Mutating a minibinder against a clostridial YARHG domain-containing protein

Target sequence, possibly one domain of the protein: MAENTNTQDDYYIFPDSDSRYYTEDELRMCADEELRLGRNEIYARHGYIFGSADLNSYFQSMNWYHGYLTADQFDDSVLNEYERANLDMIKREEEWRK

Starting binder, 79 residues: MDEKLRELVDYAEYLYKEEGMSAGAALVLFVRRVAALGYDKKVVYERYDYLRERGVDEGEALLDSLYYAYEYFRERRAQ

This is the structural model for those sequences.
């Protein structure tokens, strides 16, 4: 047990999107809105500031979220290989459901 | 009475009505928080989907689902 095991009611949709690959089967179990919000959550974890009231209000409600990078300031190079793969998988699942 | 559960309902409703959150995002926000307390998220999603399939407006379906889940969960132990 980690000494700093904070009870993290962080409410992540994809809590380990930066450290493992999600599977197609797991994503198939997600609601449409969970896929949309979870995709955006990967950016939110890096401080991305959303322009829409919808996404902005959602992530502002999360105690882990600290927005400091506008779209013009954000550089996708901050995403690691897990995050990039997971974004691609989530986008594919969203496209499949169309 | 489960004060925490009522707070979660009120918060999702507030964000939807006052802060511009979409019904879908408010639903997910609520689901994540009740799931963290051990409640079954399927109760919420199945009610919402049922209403949407029958043509109920997104906002009405959201609010109904929040209160339906509240009644359902307060009569049951968290899992």
């Amino acid at each position: 047990m980690a000494e700093n095991t904070n009870t993290q009611d962080d409410y992540y949709i994809f809590p380990d999107s930066d450290s493992r690959y999600y599977t197609e089967d797991e994503l198939r179990m997600c609601a449409d809105e969970e896929l949309r919000l979870g995709r955006n959550e990967i950016y939110a974890r890096h401080g991305y500031i959303f322009g829409s009231a919808d996404l902005n209000s959602y992530f502002q409600s999360m105690n882990w979220y600290h927005g400091y990078l506008t779209a013009d300031q954000f550089d996708d190079s901050v995403l690691n290989e897990y995050e990039r793969a997971n974004l691609d998988m989530i986008k594919r699942e969203e496209e499949w459901r169309k | 009475m489960d004060e925490k559960l009522r707070e979660l309902v009120d918060y999702a409703e507030y964000l939807y009505k006052e802060e511009g959150m979409s019904a879908g995002a408010a639903l997910v926000l609520f689901v994540r928080r009740v799931a963290a307390l051990g409640y079954d998220k399927k109760v919420v999603y199945e009610r919402y989907d049922y209403l949407r399939e029958r043509g109920v407006d997104e906002g009405e379906a959201l609010l109904d689902s929040l209160y339906y889940a509240y009644e359902y969960f307060r009569e049951r132990r968290a899992q």

The site on this YARHG domain-containing protein from an unclassified Clostridium comprised helical residues E33, E34, R36, L37, A53, D54, S57, Y58 and S61, and loop residues Y11, Y12, I13, A31 and M62. The binder faced it with three helices and the loop joining the first two. Each trial mutated the best binder so far, called the reference. All structures, and every gain, loss or tie, were computed rather than measured.

Trial 1 was E19F/S22G/A25R. In the binder's loop, E19 grazed target A53 and S57, and S22 hydrogen-bonded to target D54; A25 in helix 2 lay against target L37. The variant came out far behind in the prediction, with no reliable pose. Glycine removed a hydroxyl suited to aspartate, and arginine probably crowded the leucine.

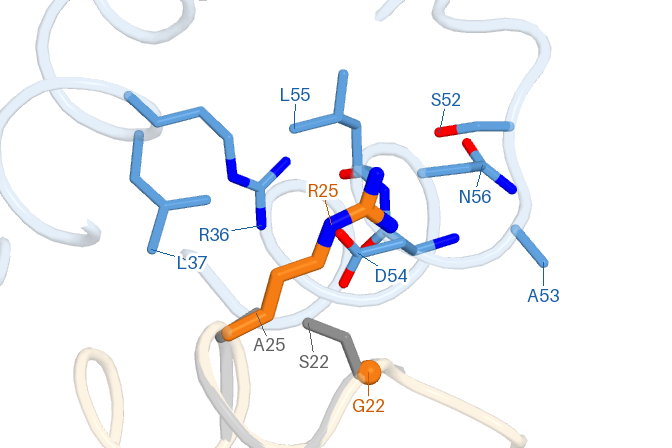
A25R and S22G overlaid on the reference pose near target L37 and D54, with old side chains gray, new ones orange and target residues blue. Only one of the repeated predictions is pictured each time, with dashes for its possible hydrogen bonds; some don't hold up in repeat predictions, and the text doesn't count them.

Trial 2, E19K/M21F/L29F, changed E19 along with loop residue M21, which packed against target S57 and Y58, and L29 in helix 2, which also met Y58. The calculation disfavored it and could not place it confidently. Rigid rings may have fitted around the target tyrosine less well than aliphatic chains.

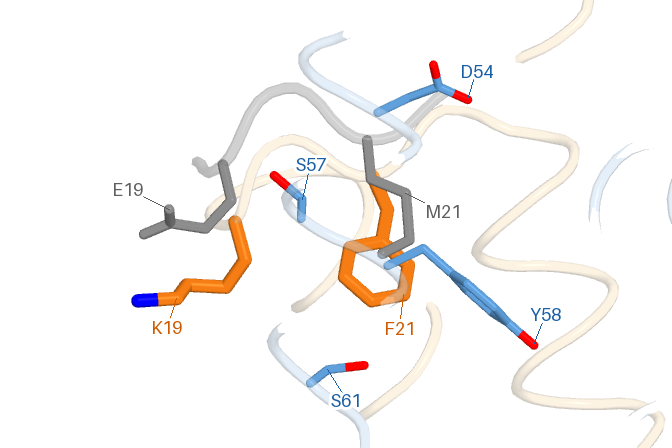
M21F and E19K near target D54, S57, Y58 and S61.

Trial 3 made V28W/R33V in helix 2. V28 nestled among target I13, E33, E34 and L37, while R33 lay on target Y11 and hydrogen-bonded to the backbone of target S61. Much worse binding was predicted, and no dependable complex emerged. Tryptophan was probably too large for the recess, and valine could not supply arginine's hydrogen bond.

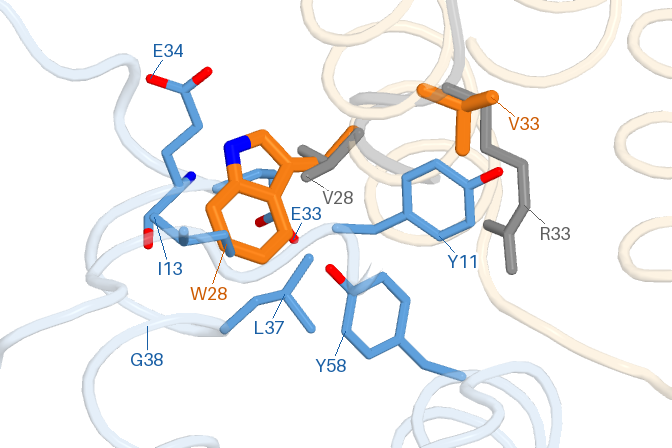
V28W and R33V overlaid on the reference pose near target Y11, I13, E34 and L37.

Trial 4, E19Q/S22R/L29Y, altered the binder's light touch on target S57, its hydrogen bonding to D54 and its packing on Y58. It scored far below the reference, its placement uncertain. Although arginine can pair with aspartate, it may have been too long for a spot where the binder backbone already reached target D54.

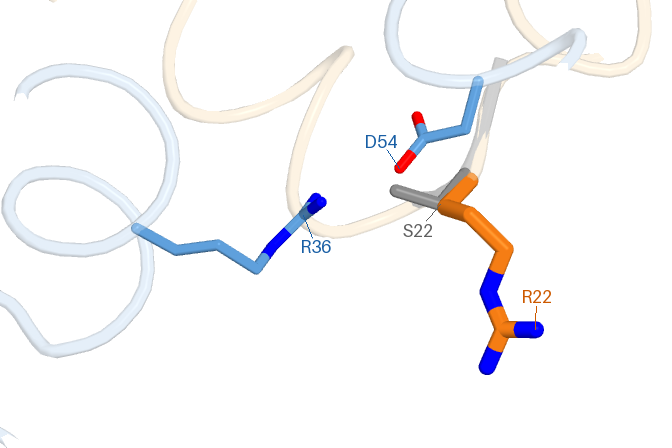
S22R overlaid on the reference pose near target R36 and D54.

Trial 5 was L29F/V31L/K41R. L29 met target Y58, V31 in helix 2 brushed target E34, and K41 in helix 3 formed a salt bridge with that glutamate. The set was expected to reduce affinity sharply and gave no trustworthy pose. Arginine kept the charge, so added bulk in helix 2 seemed the likelier cause.

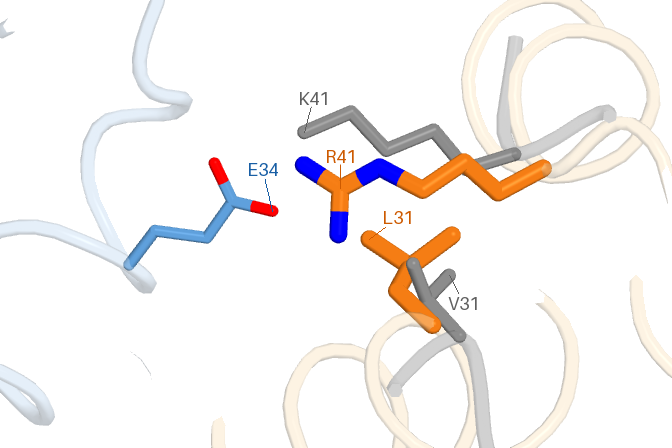
K41R and V31L overlaid on the reference pose near target E34.

Trial 6 combined Y11R/G20S/R32Y/Y45E. The binder's Y11, in helix 1, rested on target S61, and loop residue G20 skimmed target A53, D54 and S57. R32 in helix 2 touched target I13 and hydrogen-bonded to the target's Y12 backbone; Y45 in helix 3 packed against target A31 and E34, hydrogen-bonding to the latter. The calculation strongly disfavored the variant and left its docking unresolved. Repulsion between the new glutamate and target E34 was one plausible contributor.

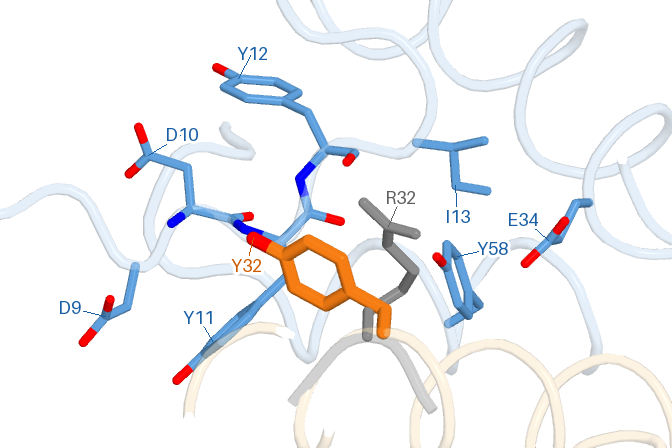
R32Y overlaid on the reference pose near target Y11, Y12 and I13.

Trial 7, M21Q/G24L/L29V/R32P, replaced both M21 and L29 beside target Y58, R32 beside target Y12 and I13, and G24, a helix 2 residue barely reaching target E33. It fell far behind in the prediction, without a credible pose. Proline may have disrupted the helix, and leucine may have lacked room where glycine had been.

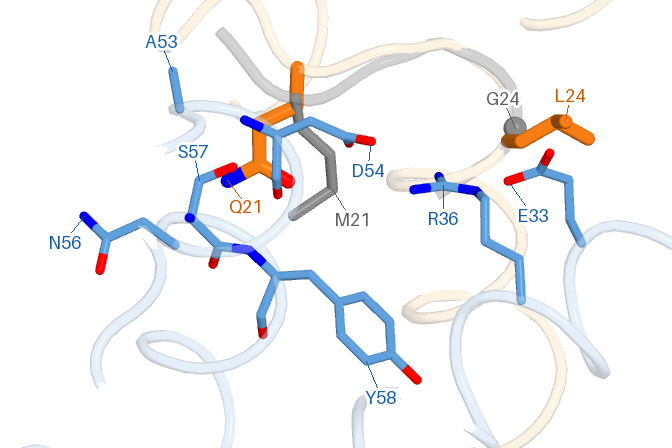
M21Q and G24L overlaid on the reference pose near target E33, S57 and Y58.

Trial 8 paired E19P/K41E, at the binder's marginal contact with target A53 and S57 and its salt bridge to target E34. The pair was predicted to bind much worse, and no convincing complex formed. Charge reversal presumably turned attraction into repulsion, though proline could also have distorted the loop.

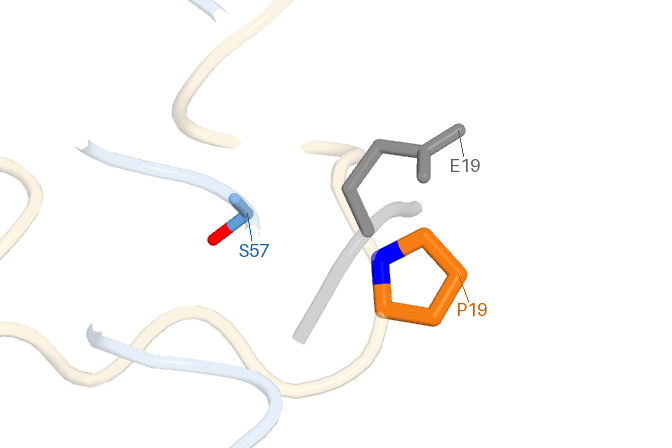
E19P overlaid on the reference pose near target S57.

In trial 9, A25V/Y45N, the old alanine sat against target L37 and the old tyrosine against target A31 and E34. The result scored far below the reference and could not be positioned reliably. Branched valine may have crowded the leucine, while asparagine probably lacked a ring's reach and packing surface.

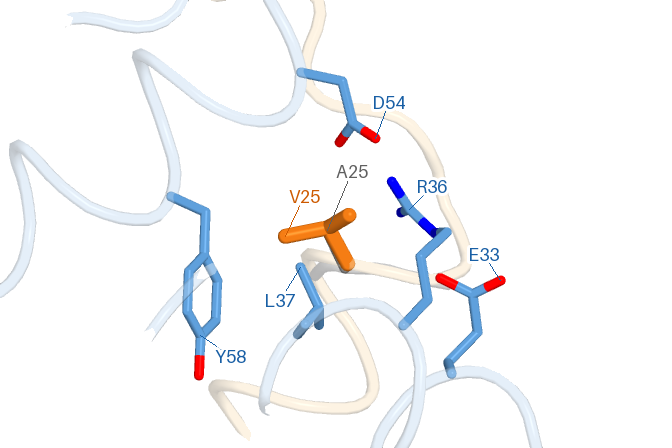
A25V overlaid on the reference pose near target R36, L37 and Y58.

Trial 10 was L15K/E53S. L15 in helix 1 scarcely reached target S61, and E53 in helix 3 had no persistent target contact. This pair came out far ahead in the prediction and became the reference. K15 lay along target S57 and hydrogen-bonded to its backbone, and binder E19 gained a hydrogen bond to the same serine. Lysine's long chain and amine likely suited this polar edge. S53 remained out of contact, but removing an acid might have helped against an acidic target, so neither mutation could take sole credit.

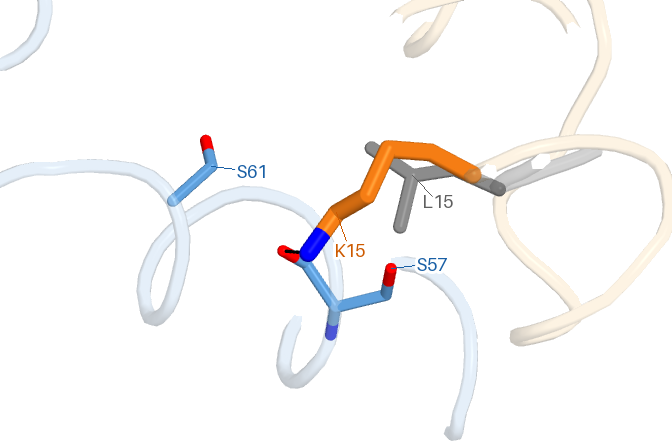
L15K near target S57 and S61.

Trial 11 made A25L/A36S/K41E. A25 adjoined target L37, A36 in helix 2 lightly touched target Y11, and K41 paired with target E34. A large drop in affinity was expected, with no secure pose. Crowding at binder position 25 and like charges at 41 were again plausible explanations.

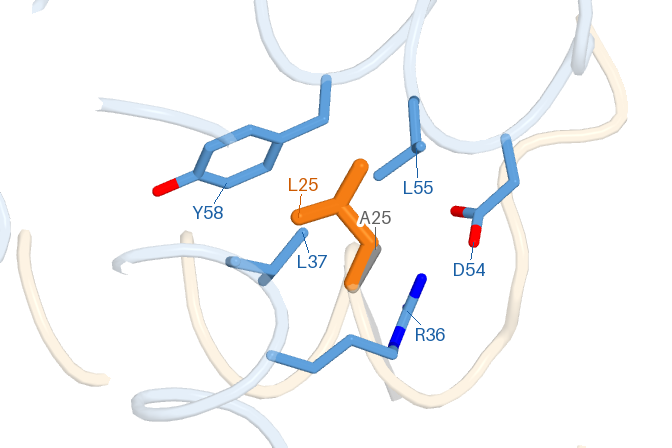
A25L overlaid on the reference pose near target L37, D54 and Y58.

Trial 12 was E7L/R32M/Y45H. E7 in helix 1 made no lasting target contact, R32 engaged target I13 and the Y12 backbone, and Y45 engaged target A31 and E34. The calculation favored the set, and it was carried forward. M32 gave up the hydrogen bond but stayed against I13; H45 kept the A31 contact and the hydrogen bond to E34; L7 stayed clear of the target. Binder V28 gained packing on target Y58, while binder S22 lost a hydrogen bond it had been making to target R36. Methionine may have suited the hydrophobic isoleucine better than arginine did.

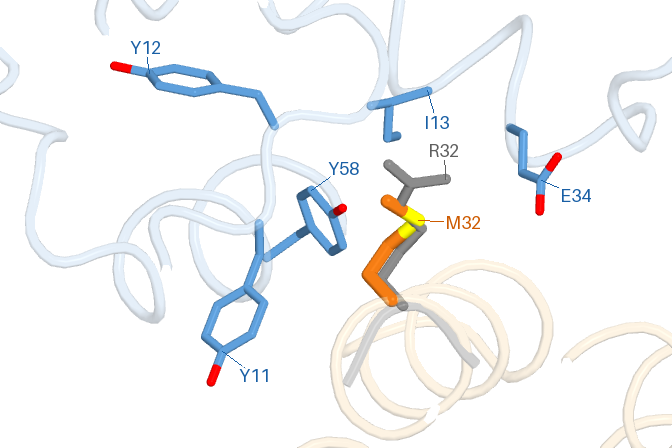
R32M near target Y11, Y12 and I13.

Trial 13 combined M21Q/V28I/L29H/R33M. M21, V28 and L29 all touched target Y58, with V28 also meeting I13, E33, E34 and L37; R33 engaged target Y11 and S61. The variant was predicted to bind far worse, and its pose was doubtful. More polar side chains around the tyrosine and the loss of arginine's hydrogen bond could both have contributed.

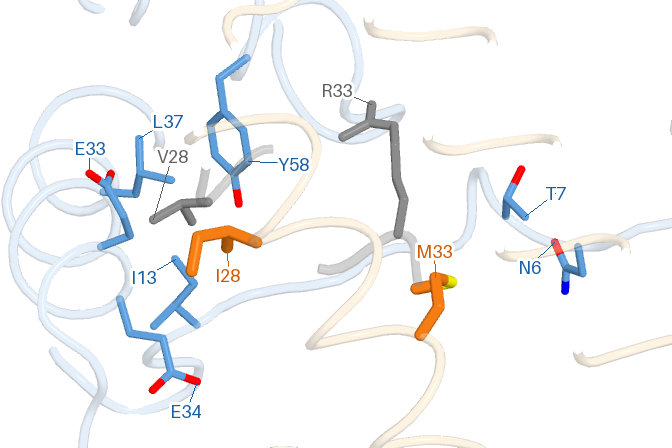
V28I and R33M near target I13, E33, E34 and L37.

Trial 14 was E19N/G20S/S22T/V28K. E19 hydrogen-bonded to target S57, G20 grazed target D54, S22 hydrogen-bonded to D54, and V28 filled the recess by target L37 and Y58. It scored far below the reference and found no clear placement. Burying lysine among hydrophobic residues was probably costly, and the loop changes may have disturbed the polar contacts.

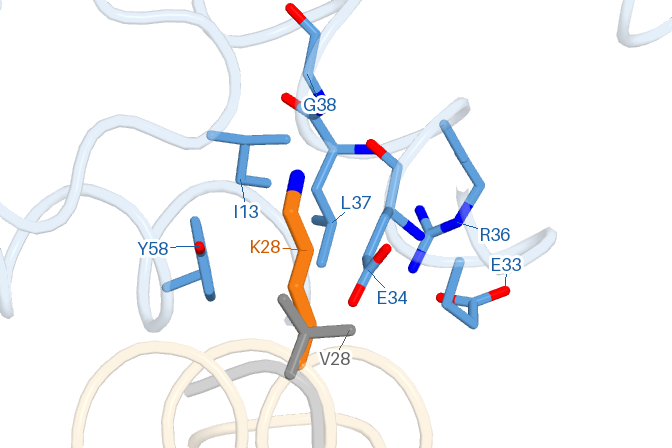
V28K overlaid on the reference pose near target I13, L37 and Y58.

Trial 15, K15A/E19Q/M21Q, centered on target S57: K15 and E19 hydrogen-bonded to it, and M21 packed against it and Y58. The calculation heavily disfavored the trio, yielding no firm pose. Losing lysine's amine and methionine's hydrophobic surface together may have loosened this edge.

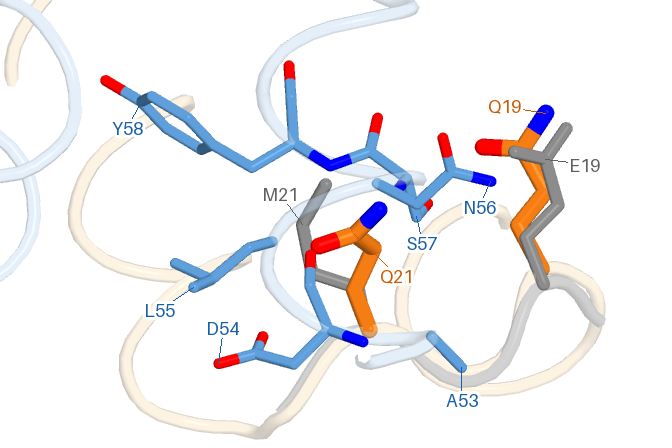
M21Q and E19Q overlaid on the reference pose near target D54, S57 and Y58.

Trial 16 made L7E/Y11L/E18N/H45Y. In helix 1, L7 and E18 had no stable target contacts and Y11 rested on target S61; H45 touched target A31 and hydrogen-bonded to target E34. The set was expected to enhance affinity and became the reference. The restored Y45 kept those contacts and added packing on E34, while E7, L11 and N18 made no regular contact. Binder S22 regained its hydrogen bond to target R36 and M32 reached target Y11, though K15 lost its bond to the target's S57 backbone. The larger ring may have helped, but its share was not isolated.

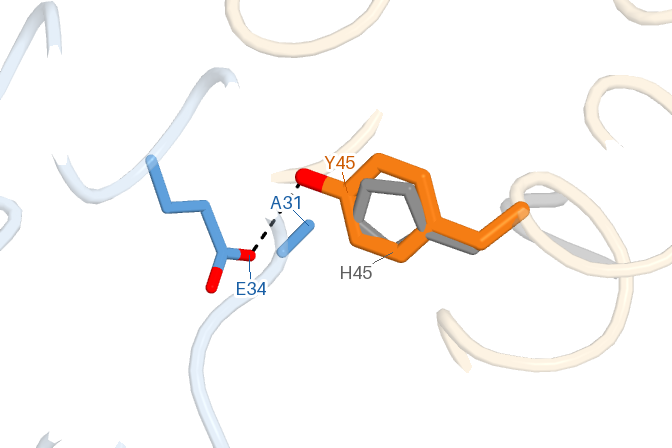
H45Y near target A31 and E34.

Trial 17 was A35D/K41R. A35 in helix 2 had no sustained target contact, and K41 formed the salt bridge to target E34. The variant came out about level in the prediction and was not adopted. R41 kept the bridge, D35 stayed off the target, and binder V28 gained contact with target I13. Either positive side chain apparently served, suggesting that K41R was not the problem in trial 5.

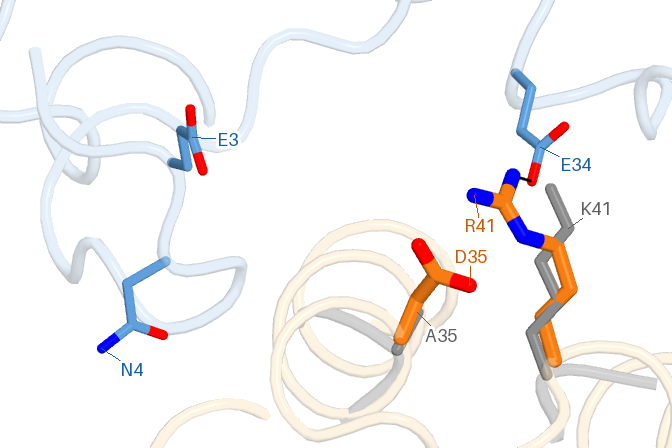
K41R and A35D with target E3, N4 and E34.

The best design was that of trial 16, which differed from the start by Y11L/L15K/E18N/R32M/E53S. It scored far above the starting binder and had a confidently predicted interface, in which K15 hydrogen-bonded to target S61.

Final binder: MDEKLRELVDLAEYKYKNEGMSAGAALVLFVMRVAALGYDKKVVYERYDYLRSRGVDEGEALLDSLYYAYEYFRERRAQ

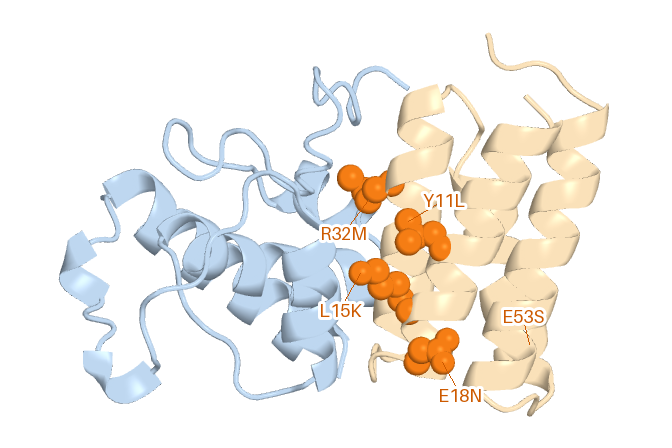
The final complex, with the target pale blue, the binder pale orange and side chains differing from the start as orange spheres.

The predictions favored a snug hydrophobic center: binder M21, A25, V28 and L29 around target L37 and Y58, with M32 and A36 extending toward target Y11 and M32 also covering I13. Around it they favored polar partners: K15 and E19 for the target's S61 and S57, a small hydroxyl at 22 for D54 and R36, and R33 for the S61 backbone. Target E34 was best served by lysine or arginine at binder position 41 and a hydrogen-bonding ring, tyrosine or histidine, at 45.

The calculations disfavored variants with larger residues at binder positions 25 or 28, aromatic or polar replacements at 21 or 29, acids facing target E34, or substitutions at 19, 22 or 33. Because every trial combined mutations, these preferences remained inferences about individual positions.